# Nanobody changes at a strand edge of a Thermotogae thiamine diphosphokinase

An exposed β-strand edge offers backbone hydrogen bonds, but a binder must take them from water while also accommodating the side chains around them. At this site on thiamine diphosphokinase from Thermotogae, that meant meeting a largely hydrophobic strand flanked by arginine-bearing helices. All structures and binding effects described here were computed, and none was measured experimentally.

Target sequence: MDVIVAADSGAEKLRELERPPEILVGDMDSISPATLEWCRKSGTQILIFPPEKDDTDTTLAIKILYERGALEVDIFGASGRREDHFLATLFSIYGADANMKLLITEENFQAGLIRSDSRTIMEAIEGETWSFLPFGSGLPVVTLEGFKYPLEGQTLDYTRPLGVSNVATGSLVKVMCRGGALLYFRWLKEF

Starting nanobody (VHH): EVQLVESGGGLVQPGGSLRLSCAASGRTPRLSAMAWFRQAPGQEREFVAGIYLYGGQTLYADSVRGRFTNSRDNSKNTLYLQMNSLRAEDTAVYYCAASLIYDGSGRITPEQMDYWGQGTLVTVSS

Structure prediction before any mutation:
């Protein structure tokens, strides 16, 4: 079951989609009063953590949801401000319990983690740009199917960006990964 | 459909004690804070005591610090206010309130409250 977390103005898109988040985190400076009220009326829990803390707001929200038994979480609003904060969110996703599936959803892209020793099938649209990067320890051995530039048992390392800017050729893509984890970016088509 | 029902109000002499209860019922979303407010005739509603449900931090207005104690029973979804050393100026209608908002700055205001009880009267009088 997908549970939604919004960071600050990420709730604006959720209001457009009529998908109330379970949790809204942040300082609320970048969210319109109407969207904030919509969240409150929808029963959204709103968490404004003090700035003097060890973990980021998103990390704290993820921990809370894990304690509540959530296993599939979609995060809106993780990007669009500071790139170092976005990178910290990616580290939080890597450090989260391996049983959690965490997805970042933004206006133009989705991002997530494919953990080691896995076979993953994901939805795609023909022509979408997808990138795959090694992430964490180890060097993943990767097989990509459903892409213009397929890989078969290929080690990805940090010095060669072989997985960057691939193109989906249909409605499904398959990724097999061993010996390391992968960060993926799915860039949604624009017209 | 959250309902908050206060009980335990009444008449008490100065220096006496009362214990107020607030029971939450119905389908309750994940609440972030619960608090007691009070309103004397002709006055604005003022904060008395509160508790953040995340982390358990309690907050007290200066006028009641050391005399009132907030606590809750998680298993019964009930908030309590133990009022000791009561004074005439504590006379008011006491309201239980709850919020979906956790504000780590330590602020609990009436505007943040999403749900309110009907109130229970406390009269401190000779």
């Amino acid at each position: 079951m997908d549970v939604i977390v919004a960071a600050d103005s990420g709730a604006e898109k959720l209001r457009e989609l009529e998908r109330p988040p379970e949790i809204l985190v942040g300082d609320m400076d970048s969210i319109s009063p109407a969207t904030l009220e919509w969240c409150r009326k929808s029963g959204t829990q709103i968490l404004i953590f003090p700035p003097e803390k060890d973990d980021t707001d998103t990390t704290l929200a993820i921990k809370i949801l894990y304690e509540r038994g959530a296993l599939e979480v979609d995060i809106f609003g993780a990007s669009g401000r500071r790139e170092d904060h976005f990178l910290a969110t990616l580290f939080s996703i890597y450090g989260a319990d391996a049983n959690m599936k965490l997805l970042i959803t933004e206006e133009n892209f989705q991002a997530g983690l494919i953990r080691s020793d896995s076979r993953t099938i994901m939805e795609a649209i023909e022509g979408e740009t997808w990138s795959f990067l090694p992430f964490g320890s180890g060097l993943p051995v990767v097989t990509l199917e459903g892409f213009k530039y397929p890989l078969e048992g290929q080690t990805l390392d940090y010095t060669r960006p072989l997985g960057v800017s691939n193109v989906a050729t249909g409605s499904l893509v398959k990724v097999m990964c061993r010996g390391g984890a992968l960060l993926y970016f799915r860039w949604l088509k624009e017209f | 459909e959250v309902q908050l029902v206060e009980s335990g109000g009444g008449l008490v002499q100065p220096g006496g004690s009362l214990r107020l209860s607030c029971a939450a019922s119905g389908r309750t979303p994940r609440l972030s804070a619960m608090a007691w407010f009070r309103q004397a005739p002709g006055q604005e509603r003022e904060f008395v005591a509160g508790i953040y449900l995340y982390g358990g931090q309690t907050l007290y207005a200066d006028s009641v610090r050391g005399r009132f104690t907030n606590s809750r029973d998680n298993s019964k979804n009930t908030l309590y206010l133990q009022m000791n050393s009561l004074r005439a100026e504590d006379t008011a209608v006491y309201y239980c309130a709850a919020s979906l908002i956790y504000d780590g700055s330590g602020r609990i205001t009436p505007e943040q409250m999403d749900y309110w009880g009907q109130g229970t009267l406390v009269t401190v009088s000779s």

Numbering is sequential along each chain and follows no antibody scheme. In the starting model, the binder's CDR3 paired with the target strand, L100, Y102 and G104 making backbone hydrogen bonds to target I46 and I48. Binder E111, Q112 and D114 gathered around target R40, while CDR1 lay near target G43, Q45 and R68, and CDR2 reached target F49 and I64. A script chose the changes, and each variant was built on and compared with the working design, the best one up to that point.

## Q57→S

This variant ranked worse than the starting design, which was kept. Neither glutamine nor serine at this CDR2 position held a lasting contact with the target, so the contacts did not explain the decline.

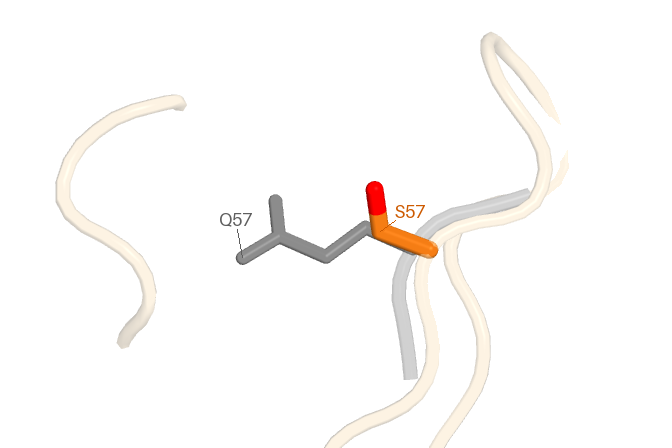
Q57→S, with no target residue near enough to draw; close-ups show the old side chain in gray, the new one in orange and target residues in blue. Only one of the repeated predictions is pictured each time, with dashes for its possible hydrogen bonds; the text follows the consensus of the predictions, so the two can differ.

## L31→K

Lysine was predicted to be severely damaging and was dropped. L31 in CDR1 had only grazed target Q45, yet the variant could not be placed reliably on the target. The leucine may have supported the loop's shape in a way that a charged side chain could not.

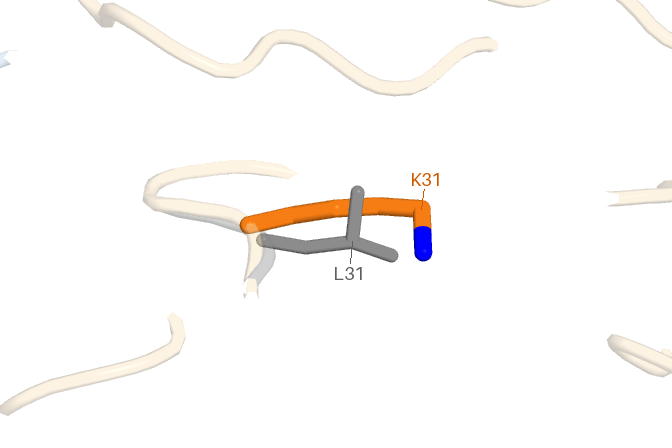
L31→K laid onto the earlier design's pose, with no target residue in drawing range.

## P29→S and L100→R

The modelled interface improved, and this variant became the working design. In CDR1, P29 had rested against target G43, whereas S29 made a backbone hydrogen bond with target R68. Its neighbor R30 traded packing against target Q45 and R68 for a salt bridge to E22 and a hydrogen bond and packing at G43. Binder Y54 lost touch with target F49.

In CDR3, L100 had leaned on target R40 and G43. R100 kept the G43 contact and the strand pairing with I46, and added hydrogen bonds to the backbone of target R40, G43 and T44. A helix ends there, and arginine is well suited to the free carbonyls at such an end. Neither change was tried alone, however, so the credit could not be assigned.

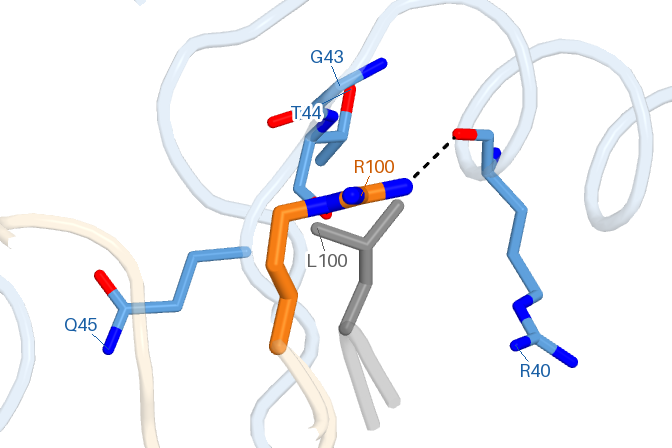
L100→R with target R40, G43, T44 and Q45.

## G104→A

The alanine variant scored far below the working design and was discarded. G104 in CDR3 had shared a backbone hydrogen bond with target I48; with alanine, no trustworthy complex emerged. The pairing may need a backbone conformation that favors glycine, or leave no room for a methyl group.

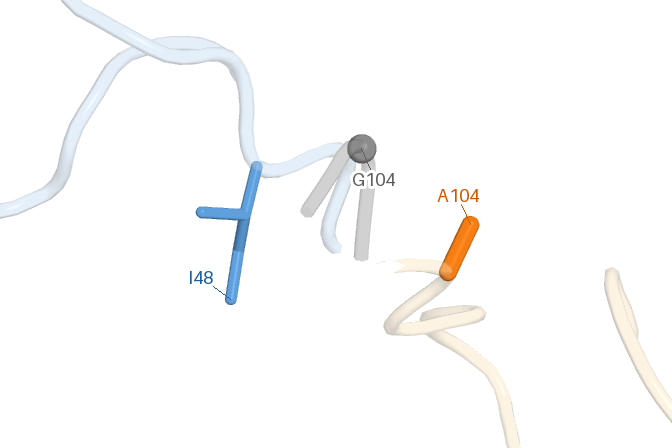
G104→A laid onto the earlier design's pose, beside target I48.

## Q112→E

Glutamate was predicted to impair binding, so glutamine stayed. Both forms of this CDR3 residue made a backbone hydrogen bond with target R40, and the added negative charge found no salt bridge. The unchanged contact left the decline unexplained.

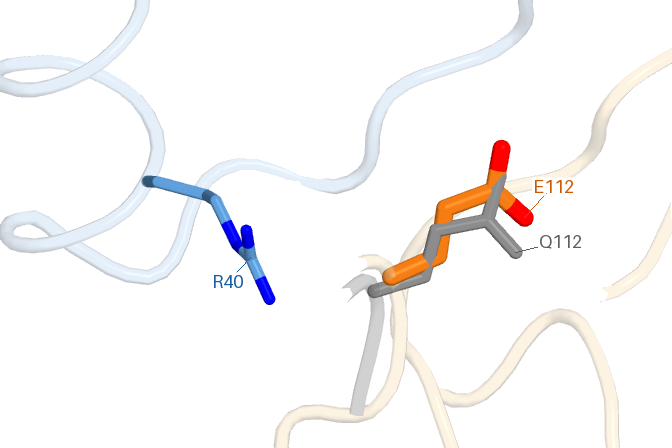
Q112→E next to target R40.

## R30→N and D114→E

This pair ranked far worse and was not kept. R30 in CDR1 had formed a salt bridge with target E22 and hydrogen-bonded to the backbone of G43, while D114 in CDR3 had paired with target R40. The variant had no dependable binding arrangement. Asparagine removed charge and reach, and glutamate lengthened the acid; either or both could have been responsible.

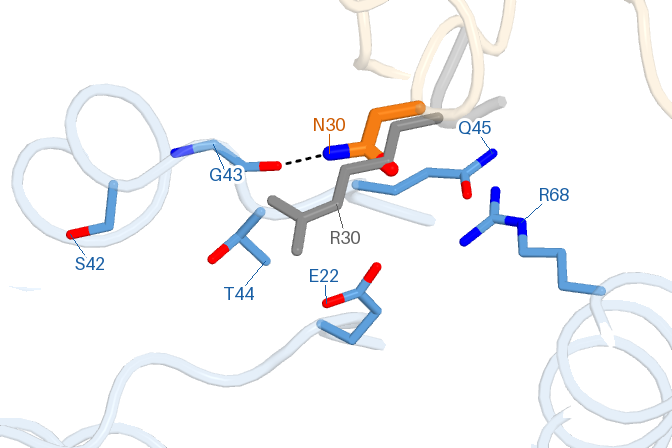
R30→N with target E22, S42, G43, T44, Q45 and R68.

## I101→Y

The modelled interface deteriorated sharply, and isoleucine was retained. I101 in CDR3 had nestled among target R40, I46 and I48, but the tyrosine variant's placement was uncertain. A large ring with a polar tip probably fitted poorly into a space suited to a compact, branched hydrocarbon.

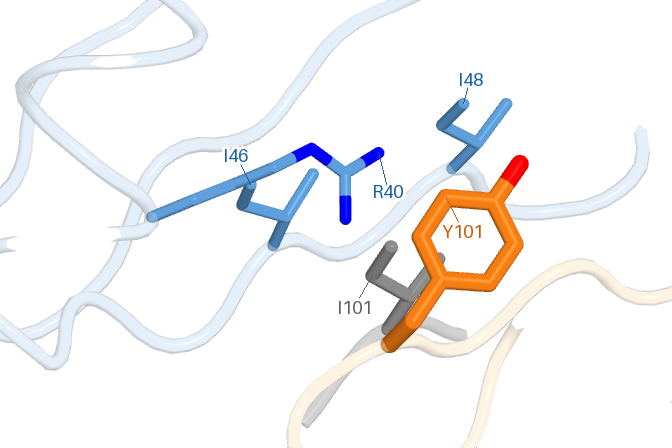
I101→Y among target R40, I46 and I48.

## G104→A and Q112→K

Together these CDR3 changes scored far below the working design and were set aside. The old residues had made backbone hydrogen bonds with target I48 and R40 respectively, and the new complex could not be modelled with confidence. G104→A had done comparable harm alone, so little could be learned about the lysine.

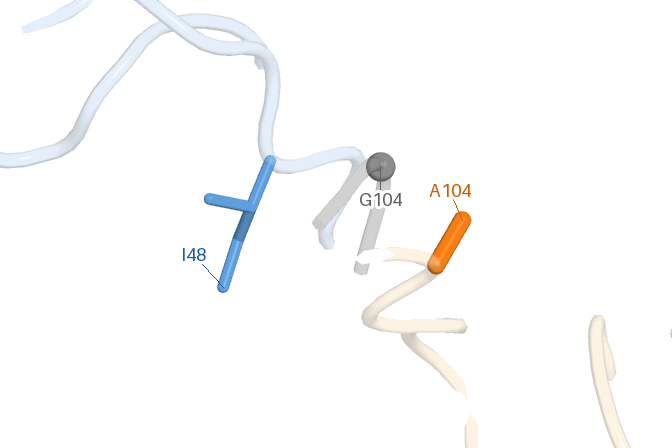
G104→A from this double variant, laid onto the earlier design's pose near target I48.

## Y54→D

Aspartate was predicted to impair binding greatly and was rejected. In the working design, Y54 of CDR2 hydrogen-bonded to target Q45 and lay against I64; D54 made no persistent contact. Binder R30 was no longer close to the like charge of target R68, but that did not rescue the variant. A short, charged side chain was probably a poor match for the nonpolar surface nearby.

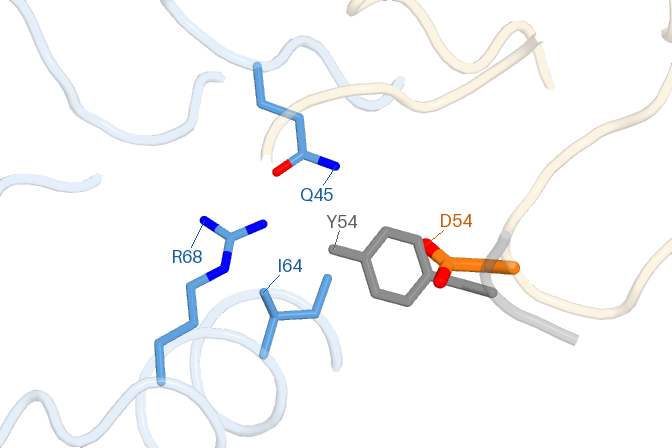
Y54→D with target Q45, I64 and R68.

## S32→R

This change ranked far worse, leaving the working design as it was. S32 in CDR1 had hydrogen-bonded to target Q45, and with arginine no convincing complex was found. The much longer side chain may have crowded the interface or brought positive charge too near target R68.

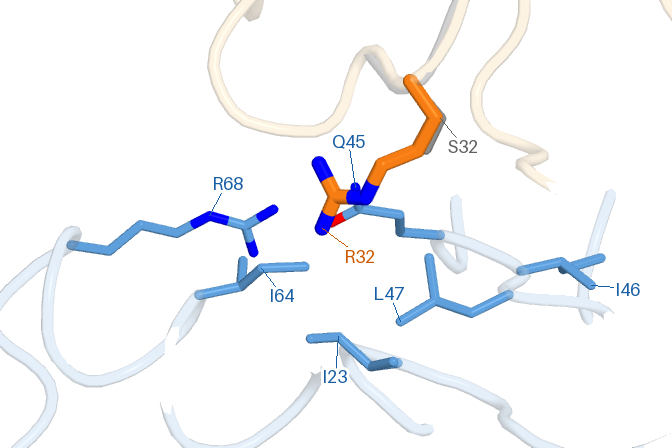
S32→R laid onto the earlier design's pose, with target I23, Q45, I46, L47, I64 and R68.

## Y52→F

Phenylalanine was predicted to be advantageous and entered the working design. Neither ring at this CDR2 position made consistent contact with the target, so the contacts gave no reason for the gain. Removing the hydroxyl may have affected packing within the nanobody.

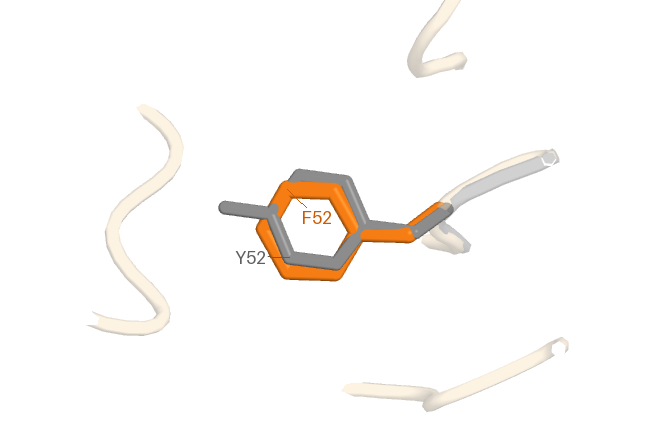
Y52→F, with no target residue close enough to show.

## Y54→I

The isoleucine variant scored above the working design and replaced it. This CDR2 position gave up tyrosine's hydrogen bond to target Q45 and its contact with I64, settling against target L60 instead. Binder R30 again ceased to sit near target R68. Aspartate had shed the same interactions and fared much worse, which suggested that nonpolar packing mattered more here than the hydrogen bond.

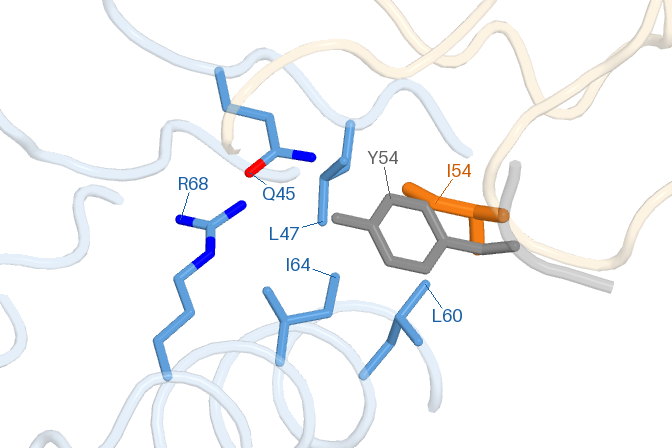
Y54→I with target Q45, L47, L60, I64 and R68.

## T58→I

This change was predicted to be tolerated, ranking about level with the working design, and was not carried forward. Neither side chain at this CDR2 position engaged the target steadily, so the extra hydrophobic surface apparently had nothing there to meet.

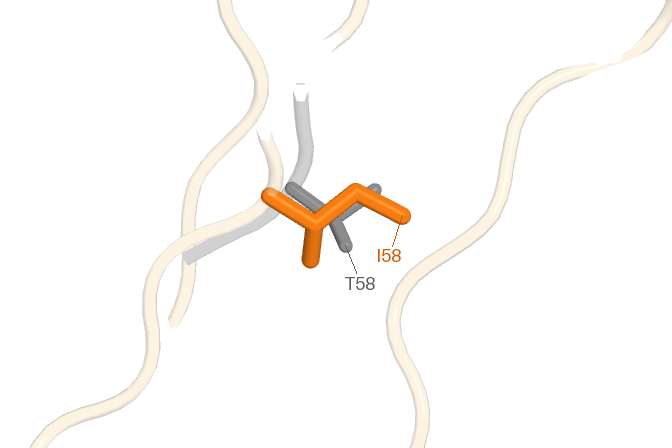
T58→I, with no target residue in drawing range.

## R100→Y and Y102→I

These CDR3 changes were predicted to be highly damaging and were dropped. R100 had hydrogen-bonded to the backbone around the target's helix end, while Y102 had paired with target I46 and I48 and covered L47 and F49. The variant yielded no reliable docking geometry. Losing arginine's several donors or tyrosine's broad ring could each have mattered, but the two were not separated.

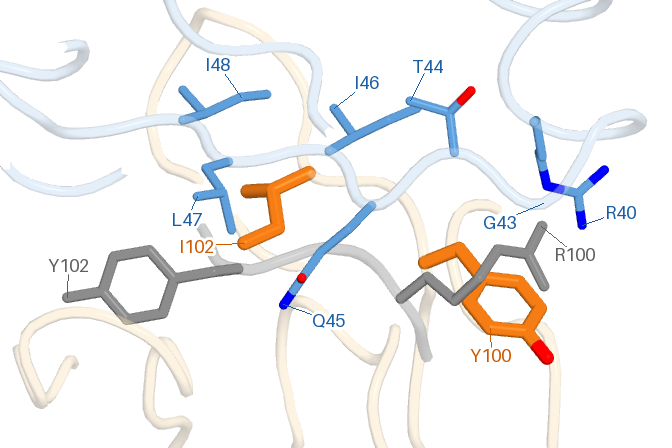
R100→Y and Y102→I along target R40, G43, T44, Q45, I46, L47 and I48.

## R30→Y

The modelled interface deteriorated, so arginine remained. Y30 in CDR1 lay against target E22 and R68, but lacked arginine's salt bridge to E22, its hydrogen bond to the G43 backbone and its packing at G43 and Q45. Binder I101 also lost contact with target I48. Ring packing seemed an incomplete substitute for the polar interactions.

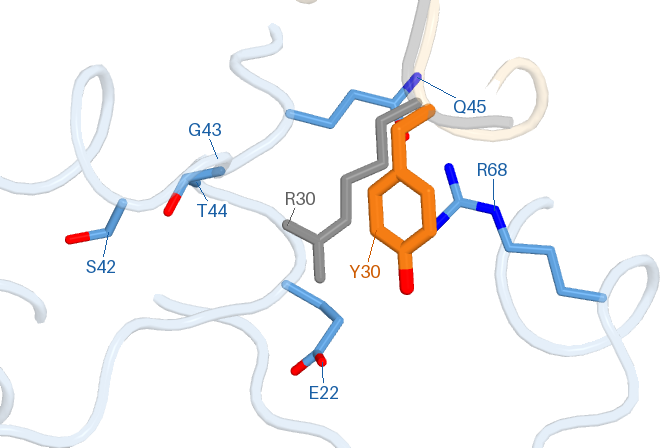
R30→Y with target E22, S42, G43, T44, Q45 and R68.

## I101→G

Glycine ranked far worse and was not adopted. Without the CDR3 side chain that had contacted target R40, I46 and I48, the binder's position became uncertain. Glycine presumably left a gap and loosened the strand; taken with the tyrosine result, this pointed to a narrow preference in size and shape.

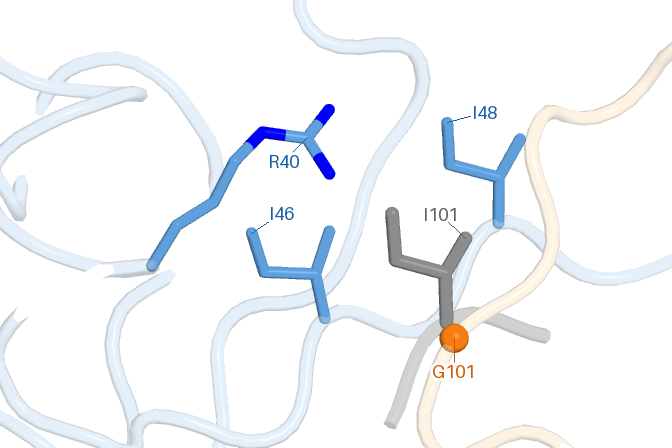
I101→G with target R40, I46 and I48.

## E111→D

The ranking was essentially unchanged, and the working design kept glutamate. Both acids at this CDR3 position made a backbone hydrogen bond with target R40, which probably explained why side-chain length mattered little.

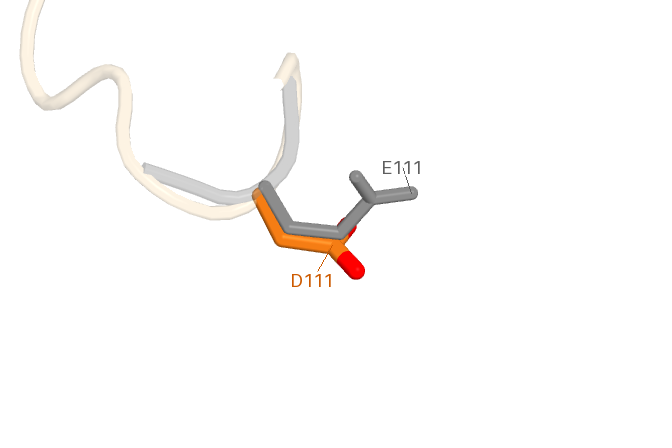
E111→D, with no target residue drawn.

## The resulting design

The best design carried P29→S, Y52→F, Y54→I and L100→R. It ranked far better than the start, and its interface was predicted with confidence.

Final sequence: EVQLVESGGGLVQPGGSLRLSCAASGRTSRLSAMAWFRQAPGQEREFVAGIFLIGGQTLYADSVRGRFTNSRDNSKNTLYLQMNSLRAEDTAVYYCAASRIYDGSGRITPEQMDYWGQGTLVTVSS

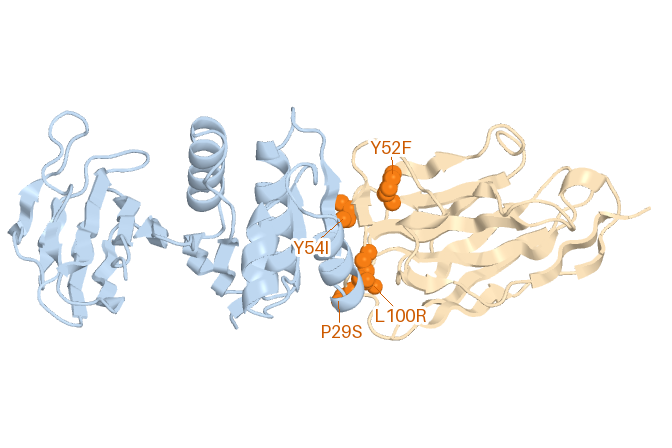
The whole final complex, with the target in pale blue, the binder in pale orange and side chains that differ from the start as orange spheres.

## What the target wants from a binder

The predictions favored a CDR3 that paired with target I46 and I48 through the backbone of binder positions 100, 102 and 104. Position 101 was best served by a medium-sized hydrophobe, isoleucine, and 104 by glycine. R100 satisfied the target backbone at the helix end and Y102 covered target L47 and F49, although neither was tested in isolation.

Around that core, the models favored arginine at binder 30 to reach target E22 and G43, a small polar serine at 32 for target Q45, and a nonpolar side chain at 54 against target L60. Binder S29 met target R68, and binder D114 supplied the salt bridge to target R40, though their separate contributions remained unknown. Either acid served at 111, and phenylalanine was preferred to tyrosine at 52 without any clear contact to explain it.

The predictions argued most strongly against alanine at binder 104, tyrosine or glycine at 101, lysine at 31, arginine at 32 and aspartate at 54. They also disfavored tyrosine at 30, serine at 57 and glutamate at 112.